# Mutating a nanobody against a Holdemania DUF1492 protein

The target is a DUF1492 domain-containing protein from Holdemania, possibly a single domain of it.

Target sequence: MNKPLKCREQEGVIRYLTQCYRKSCQRLKLHRFLTPEKKQEHKDQQQCDELTVALYESALEAMPETYREIIVREFLDESADGWFYNYYTKSTFYRLRQRAIHEFMDCLNV

Starting nanobody, numbered sequentially along the chain: EVQLVESGGGVVQPGGSLRLSCVASRIFIILRDMAWYRQTPGNQRDWLATITSSGSTNYADSVKGRFTVSRDNAKNTVYLQMNSLRPEDTALYYCRDGLFGYWGQGTLVTVSS

Modelled complex:
């Protein structure tokens, strides 16, 4: 019973990329307040953070809305425990969650 | 392209209320601070209010107690509730993102008796 890359491994990647996205947003927020000399000194980091933000948000934008909402609520909005019970059965949600994770990973390759 | 689209402006009598909306596209506001500004002809844009990504708010003294900024991350939207409007509140109102500083095109508020 050979399977492609496991959903558990993809979930770990999304969690890591989401953490990178959060950190990049935080650094870019602070970058605004640097002196011109400091902005030039940190130019490479700022450009990397801009790319990180653009790639993550482009992947979200490219996803079907239903899958995007699942990624946002499950990984970005950590206060949304049990949000799906008003919309889905548990078995349906779990299946959609796995497909949403796969779709997010696919959008990163484009 | 990134767009911030303000709406809800109009003509209102002094003492009236308006609620402005700013809908973002091609960016997501959930991790960003967002702000409202206004501009009268011949002047620079004046900061009015900021709402942080965590929901904390701060206001310019000229609007404190009368204006309330809020956000709805699921709708990718920021609001400005404007109460007790005065003729000096007449201006073009803009929202701005706190990460890259994108501006909207503005929505006109006119307060006249």
């Amino acid at each position: 019973m050979n399977k492609p890359l496991k959903c558990r491994e993809q979930e770990g990647v999304i969690r890591y990329l989401t953490q990178c996205y959060r950190k990049s947003c935080q650094r870019l927020k602070l970058h605004r307040f640097l002196t011109p000399e400091k902005k030039q000194e940190h130019k490479d980091q700022q450009q990397c953070d801009e790319l990180t933000v653009a790639l993550y948000e482009s992947a979200l934008e490219a996803m079907p809305e239903t899958y995007r909402e699942i990624i946002v609520r499950e990984f970005l909005d950590e206060s949304a425990d049990g949000w799906f019970y008003n919309y889905y059965t548990k078995s349906t949600f779990y299946r959609l969650r796995q497909r949403a994770i796969h779709e997010f990973m696919d959008c990163l390759n484009v | 392209e990134v767009q911030l689209v303000e709406s809800g402006g109009g003509v209102v009598q002094p003492g009236g209320s308006l609620r402005l909306s700013c809908v973002a596209s091609r960016i997501f506001i959930i991790l960003r601070d967002m702000a409202w500004y206004r501009q009268t002809p011949g002047n620079q844009r004046d900061w009015l209010a900021t709402i942080t990504s965590s929901g904390s708010t701060n206001y310019a003294d000229s609007v404190k107690g009368r204006f309330t900024v809020s956000r709805d991350n699921a709708k990718n939207t920021v609001y400005l509730q404007m109460n007790s409007l005065r003729p000096e509140d007449t201006a073009l109102y803009y929202c701005r993102d706190g990460l890259f500083g994108y501006w909207g095109q503005g929505t006109l508020v006119t307060v006249s008796s």

All structures and binding outcomes here come from computation, and none has been measured.

## 1. p.Gly98Lys

Predicted affinity for p.Gly98Lys: a decline from the starting design, our first template. In CDR3, the backbone of Gly98 hydrogen-bonds to target Arg32. With lysine, the complex can't be modelled reliably. Repulsion between two positive side chains is a plausible cause.

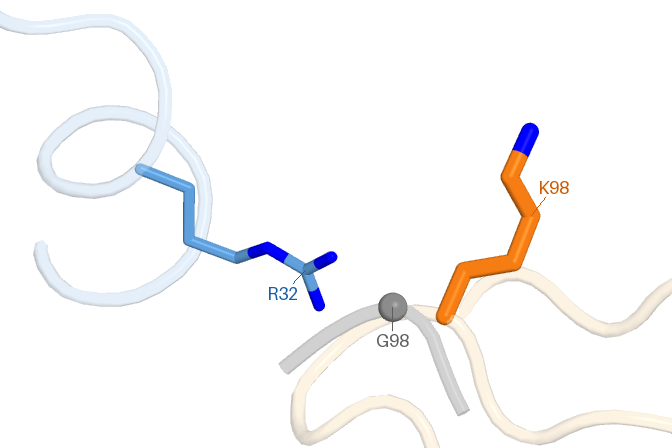
The p.Gly98Lys site by target Arg32, with the old side chain gray, the new one orange and target residues blue. Each close-up shows one of several predicted models, with close polar atoms joined by dashes; the discussion ignores those that don't recur across predictions.

## 2. p.Ile27Tyr

With p.Ile27Tyr, the nanobody is predicted to bind much more loosely. Ile27, in CDR1, only grazes target Glu57, and the tyrosine variant has no dependable placement. So faint a contact doesn't explain the loss, though a large ring might disturb the loop's shape.

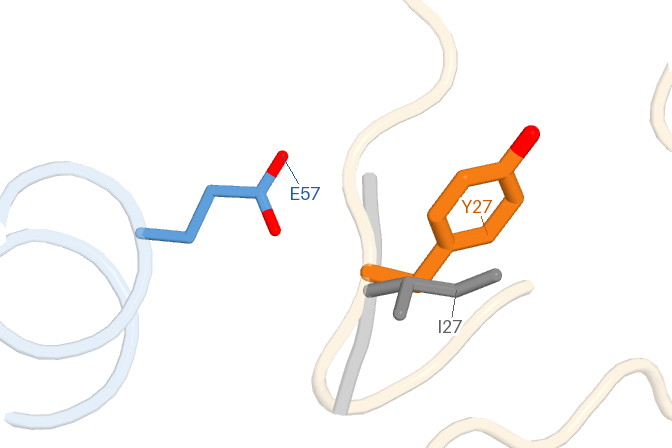
Close-up of p.Ile27Tyr with target Glu57.

## 3. p.Asp33Tyr

The mutation p.Asp33Tyr is expected to weaken the complex greatly. Asp33, in CDR1, rests against target Lys29 and forms a salt bridge with it. Tyrosine has no charge to offer the lysine, which may be why this variant's binding geometry is uncertain.

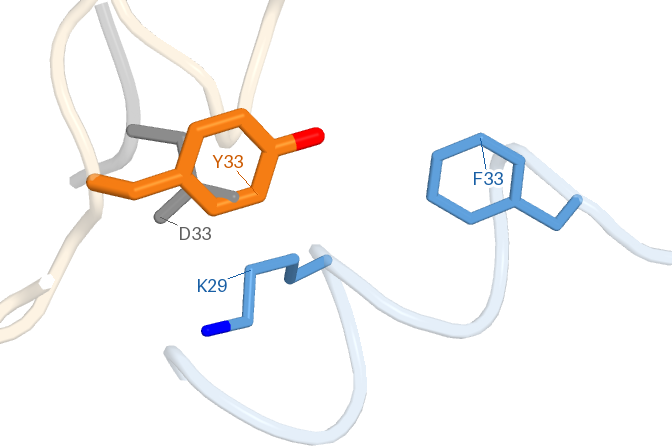
Close-up of p.Asp33Tyr with target Lys29 and Phe33.

## 4. p.Phe28His

Predicted affinity for p.Phe28His: a steep drop from the template. The CDR1 residue Phe28 lies against target Glu57, Leu60, Glu61 and Arg68, while the histidine variant finds no convincing fit. A smaller, more polar ring is probably a poor partner for the leucine and the carbon stems of those charged residues.

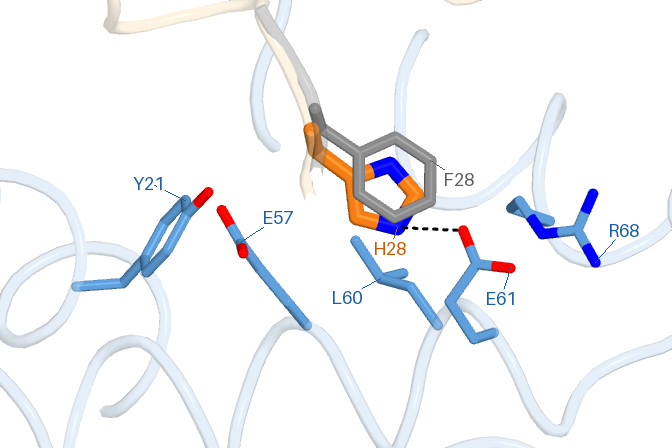
Close-up of p.Phe28His with target Tyr21, Glu57, Leu60, Glu61 and Arg68.

## 5. p.Leu31Tyr

With p.Leu31Tyr, the nanobody is predicted to bind much more tightly. Leu31, in CDR1, sits against target Tyr21, Arg22 and Cys25. Tyrosine keeps those contacts, reaches target Leu76 and hydrogen-bonds to its backbone. The neighbouring binder residue Ile30 also gains contact with Leu76.

The site seems to suit a long aromatic side chain with a polar tip, which can span both target patches. This variant becomes the template.

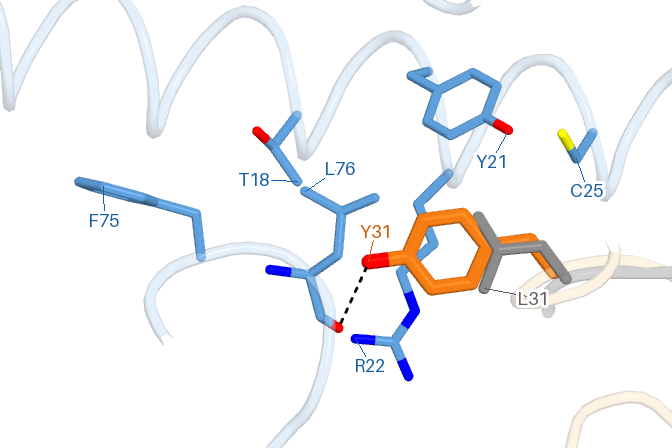
Close-up of p.Leu31Tyr with target Thr18, Tyr21, Arg22, Cys25, Phe75 and Leu76.

## 6. p.Ile27Lys, p.Phe28Asp, p.Arg32Ser and p.Leu99Tyr

Together, p.Ile27Lys, p.Phe28Asp, p.Arg32Ser and p.Leu99Tyr are expected to weaken the complex severely. The binder loses the Phe28 ring, placing an acid near target Glu57 and Glu61, and gives up the salt bridge from its own Arg32 to Glu57. Also replaced are the marginal Ile27 and CDR3's Leu99, which touches target Cys25 and Leu28. No trustworthy arrangement emerges, and no single mutation can be blamed.

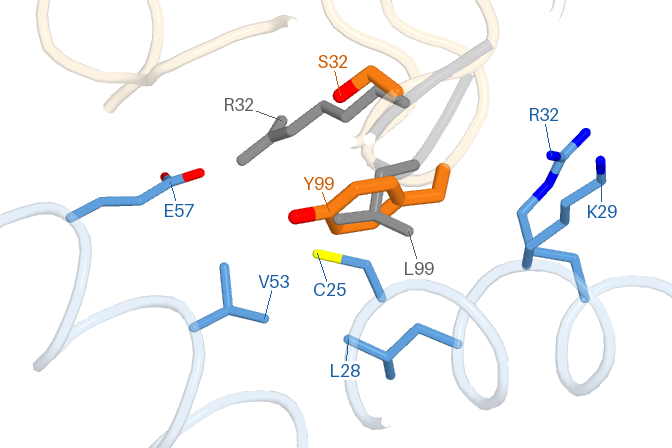
The p.Leu99Tyr and p.Arg32Ser sites, overlaid on the template's pose, with target Cys25, Leu28, Lys29, Arg32, Val53 and Glu57.

## 7. p.Gly98Glu

Predicted affinity for p.Gly98Glu: about level with the template. Glutamate preserves the backbone hydrogen bond to target Arg32 but adds no salt bridge. There is evidently room for a side chain, which suggests lysine's trouble was its charge. The template keeps glycine.

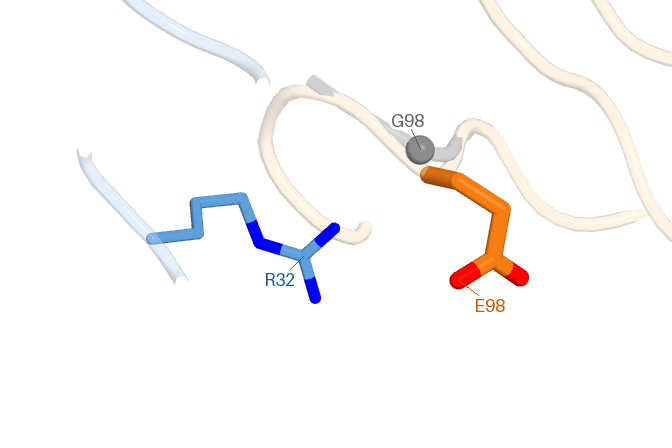
Close-up of p.Gly98Glu with target Arg32.

## 8. p.Asp33Trp

With p.Asp33Trp, the nanobody is predicted to bind far more loosely. The salt bridge to target Lys29 is again removed, and the binder's position becomes unclear. Even the largest aromatic side chain apparently can't make up for the missing charge.

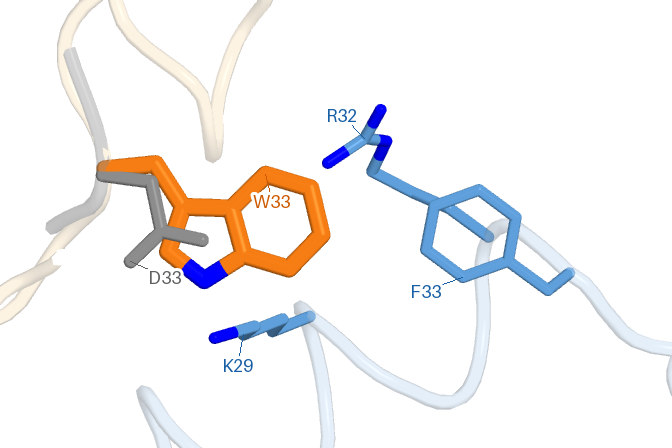
The p.Asp33Trp site, overlaid on the template's pose, with target Lys29, Arg32 and Phe33.

## 9. p.Ile30Leu

The mutation p.Ile30Leu is expected to weaken the complex sharply. Both side chains at this CDR1 position touch target Leu76 and Asp77. Elsewhere, binder Tyr31 gains a hydrogen bond to target Arg22, while binder Phe28 loses touch with target Glu61.

These shifts hardly account for so large a loss. Leucine branches one carbon farther from the backbone than isoleucine, so it may seat the loop differently.

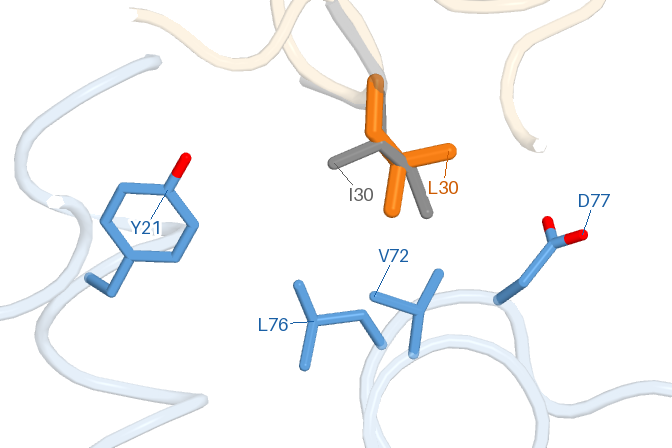
Close-up of p.Ile30Leu with target Tyr21, Val72, Leu76 and Asp77.

## 10. p.Tyr31Asp, p.Gly98Asp, p.Leu99Tyr and p.Phe100Tyr

Predicted affinity for p.Tyr31Asp, p.Gly98Asp, p.Leu99Tyr and p.Phe100Tyr combined: far below the template. Aspartate is too short to reproduce Tyr31's reach from target Tyr21 to Leu76. CDR3 changes at the same time, at Gly98 beside target Arg32, at Leu99 against target Cys25 and Leu28, and at Phe100 against target Leu28, Glu50 and Val53. The resulting model is unreliable. Losing Tyr31 is a likely contributor, but its effect isn't isolated.

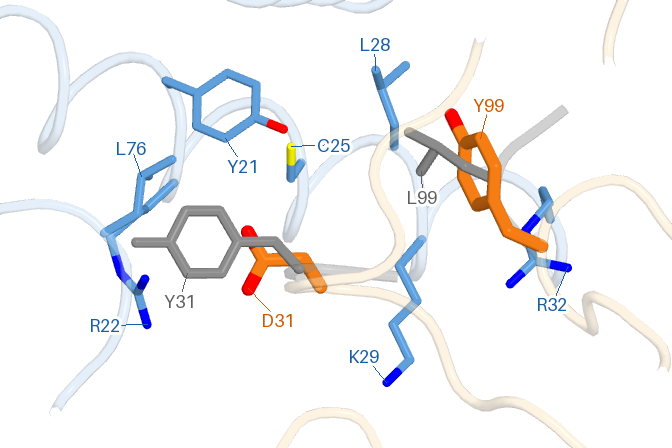
Close-up of p.Tyr31Asp and p.Leu99Tyr with target Tyr21, Arg22, Cys25, Leu28, Lys29, Arg32 and Leu76.

## 11. p.Asp33Asn

With p.Asp33Asn, the nanobody is predicted to bind much more weakly. Asparagine is nearly the same size and shape as aspartate, yet it too leaves the docking in doubt. Bulk can't easily explain this one, so the negative charge facing target Lys29 looks like the feature that matters.

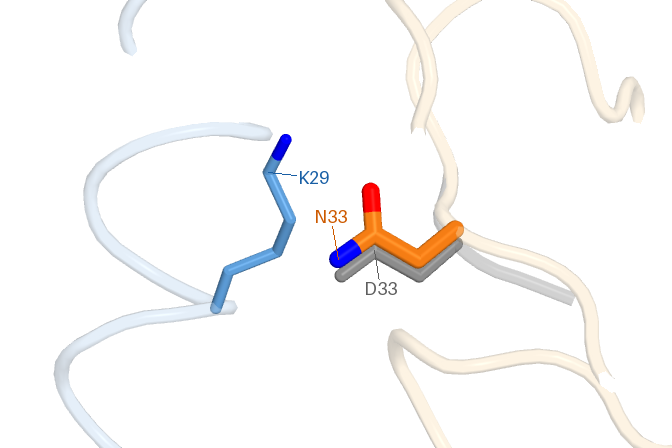
Close-up of p.Asp33Asn with target Lys29.

## 12. p.Arg26Thr, p.Arg32Leu, p.Asp33Ser and p.Gly98Leu

The set p.Arg26Thr, p.Arg32Leu, p.Asp33Ser and p.Gly98Leu is expected to weaken the complex greatly. It removes both CDR1 salt bridges, to target Glu57 and Lys29. It also shortens binder Arg26, which leans on target Glu61, and puts a hydrophobic side chain beside target Arg32. No clear binding mode remains. Given the single mutations at Asp33, losing that charge could be enough.

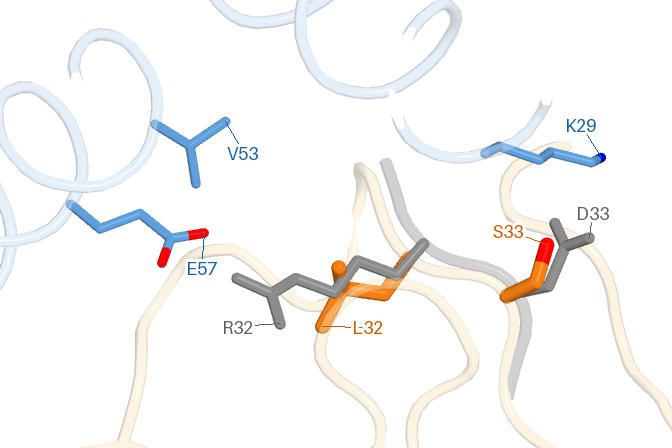
The p.Arg32Leu and p.Asp33Ser sites, overlaid on the template's pose, with target Lys29, Val53 and Glu57.

## 13. p.Arg26Thr, p.Ile30Leu, p.Arg32Ile and p.Asp33Ala

Predicted affinity for p.Arg26Thr, p.Ile30Leu, p.Arg32Ile and p.Asp33Ala combined: a large decline. The residues facing target Glu61, Glu57 and Lys29 all lose their charge, and the leucine that fared poorly beside target Leu76 returns. With the binder's placement uncertain and several suspects, we learn little about any one position.

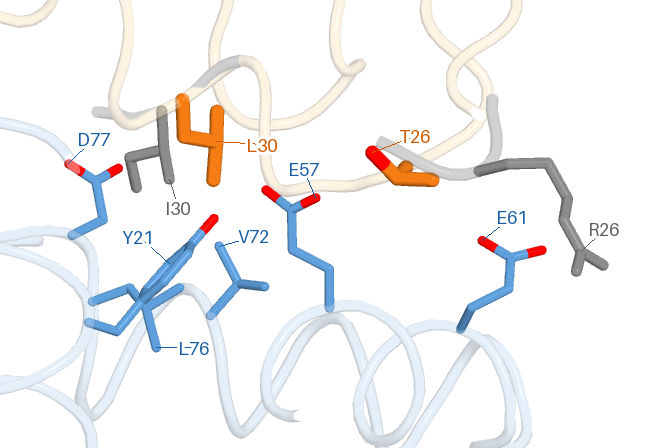
The p.Ile30Leu and p.Arg26Thr sites, overlaid on the template's pose, with target Tyr21, Glu57, Glu61, Val72, Leu76 and Asp77.

## 14. p.Ile30Val

With p.Ile30Val, the nanobody is predicted to bind more tightly. Valine holds on to target Leu76 but no longer touches Asp77, which now meets the binder's framework residue Asn73.

Valine keeps isoleucine's branch next to the backbone, unlike leucine, and is one carbon smaller. That may preserve the loop's shape while letting the framework approach. This variant becomes the template.

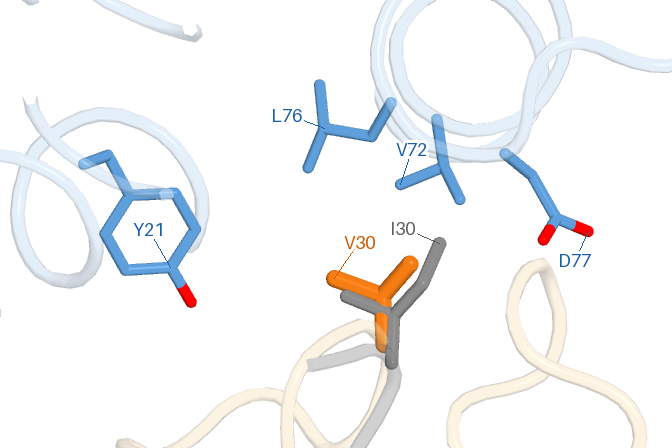
Close-up of p.Ile30Val with target Tyr21, Val72, Leu76 and Asp77.

## 15. p.Gly98Glu

On the Val30 template, p.Gly98Glu is expected to leave the complex about as strong as before. The backbone hydrogen bond to target Arg32 persists, and binder Leu99 loses its contact with target Cys25 at no evident cost. The template again keeps glycine.

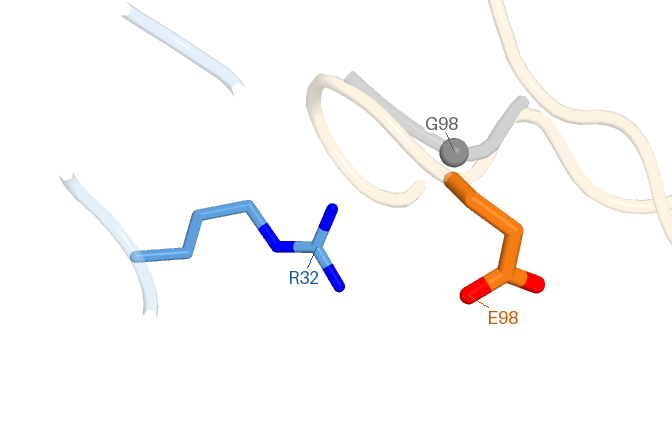
Close-up of p.Gly98Glu with target Arg32.

## 16. p.Arg26Lys, p.Gly98Glu, p.Phe100Tyr and p.Gly101Leu

Predicted affinity for p.Arg26Lys, p.Gly98Glu, p.Phe100Tyr and p.Gly101Leu combined: an improvement over the template. Lys26 retains the backbone hydrogen bond to target Glu61 and also nestles against that residue. In CDR3, Glu98 keeps its backbone bond to target Arg32, and Tyr100 stays on target Leu28 but loses Glu50. Leu101 lies against target Arg32, where glycine made no lasting contact.

Since p.Gly98Glu alone changes little, the gain probably involves the other mutations, though none can be singled out. All four are kept.

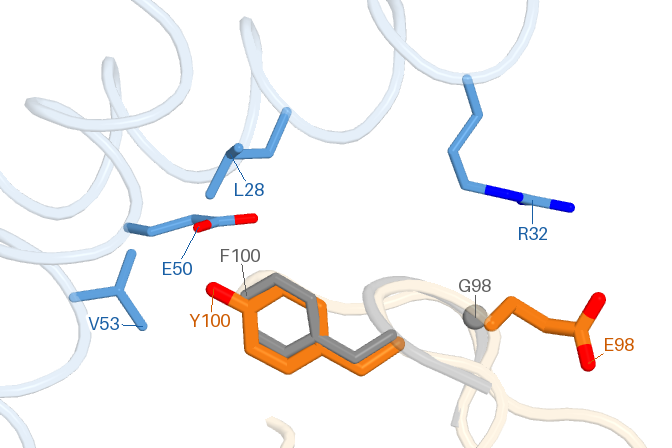
Close-up of p.Phe100Tyr and p.Gly98Glu with target Leu28, Arg32, Glu50 and Val53.

## The best design and what the target wants

The best design carries p.Arg26Lys, p.Ile30Val, p.Leu31Tyr, p.Gly98Glu, p.Phe100Tyr and p.Gly101Leu. It is predicted to bind far better than the start, with a confidently modelled interface.

Final sequence: EVQLVESGGGVVQPGGSLRLSCVASKIFIVYRDMAWYRQTPGNQRDWLATITSSGSTNYADSVKGRFTVSRDNAKNTVYLQMNSLRPEDTALYYCRDELYLYWGQGTLVTVSS

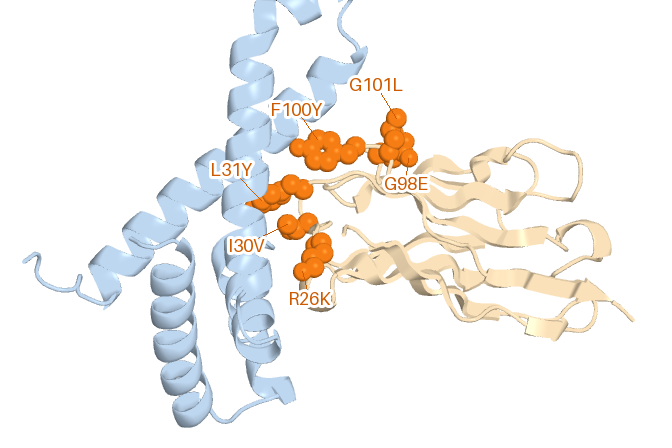
The whole final complex, with the target pale blue, the binder pale orange and side chains that differ from the start as orange spheres.

The predictions favor an interface led by CDR1. They prefer phenylalanine at 28 against target Leu60 and its charged neighbours, small, branched valine at 30 against target Leu76, and tyrosine at 31 reaching from target Tyr21 to the Leu76 backbone. Position 33 appears to need a negative charge for target Lys29. Binder Arg32 pairs with target Glu57 and looks worth keeping, although it is never mutated alone.

In CDR3, the best model places Leu99 and Tyr100 on target Leu28 and Leu101 on target Arg32, with glycine or glutamate acceptable at 98. Lys26 meets target Glu61, and the framework adds support through a hydrogen bond from Asn73 to target Asp77 and a salt bridge from Lys75 to target Glu69.

The predictions argue against a neutral residue at 33, tyrosine at 27, histidine at 28, leucine at 30 and lysine at 98. Even swaps that look conservative, such as aspartate to asparagine or isoleucine to leucine, are expected to be costly on this surface.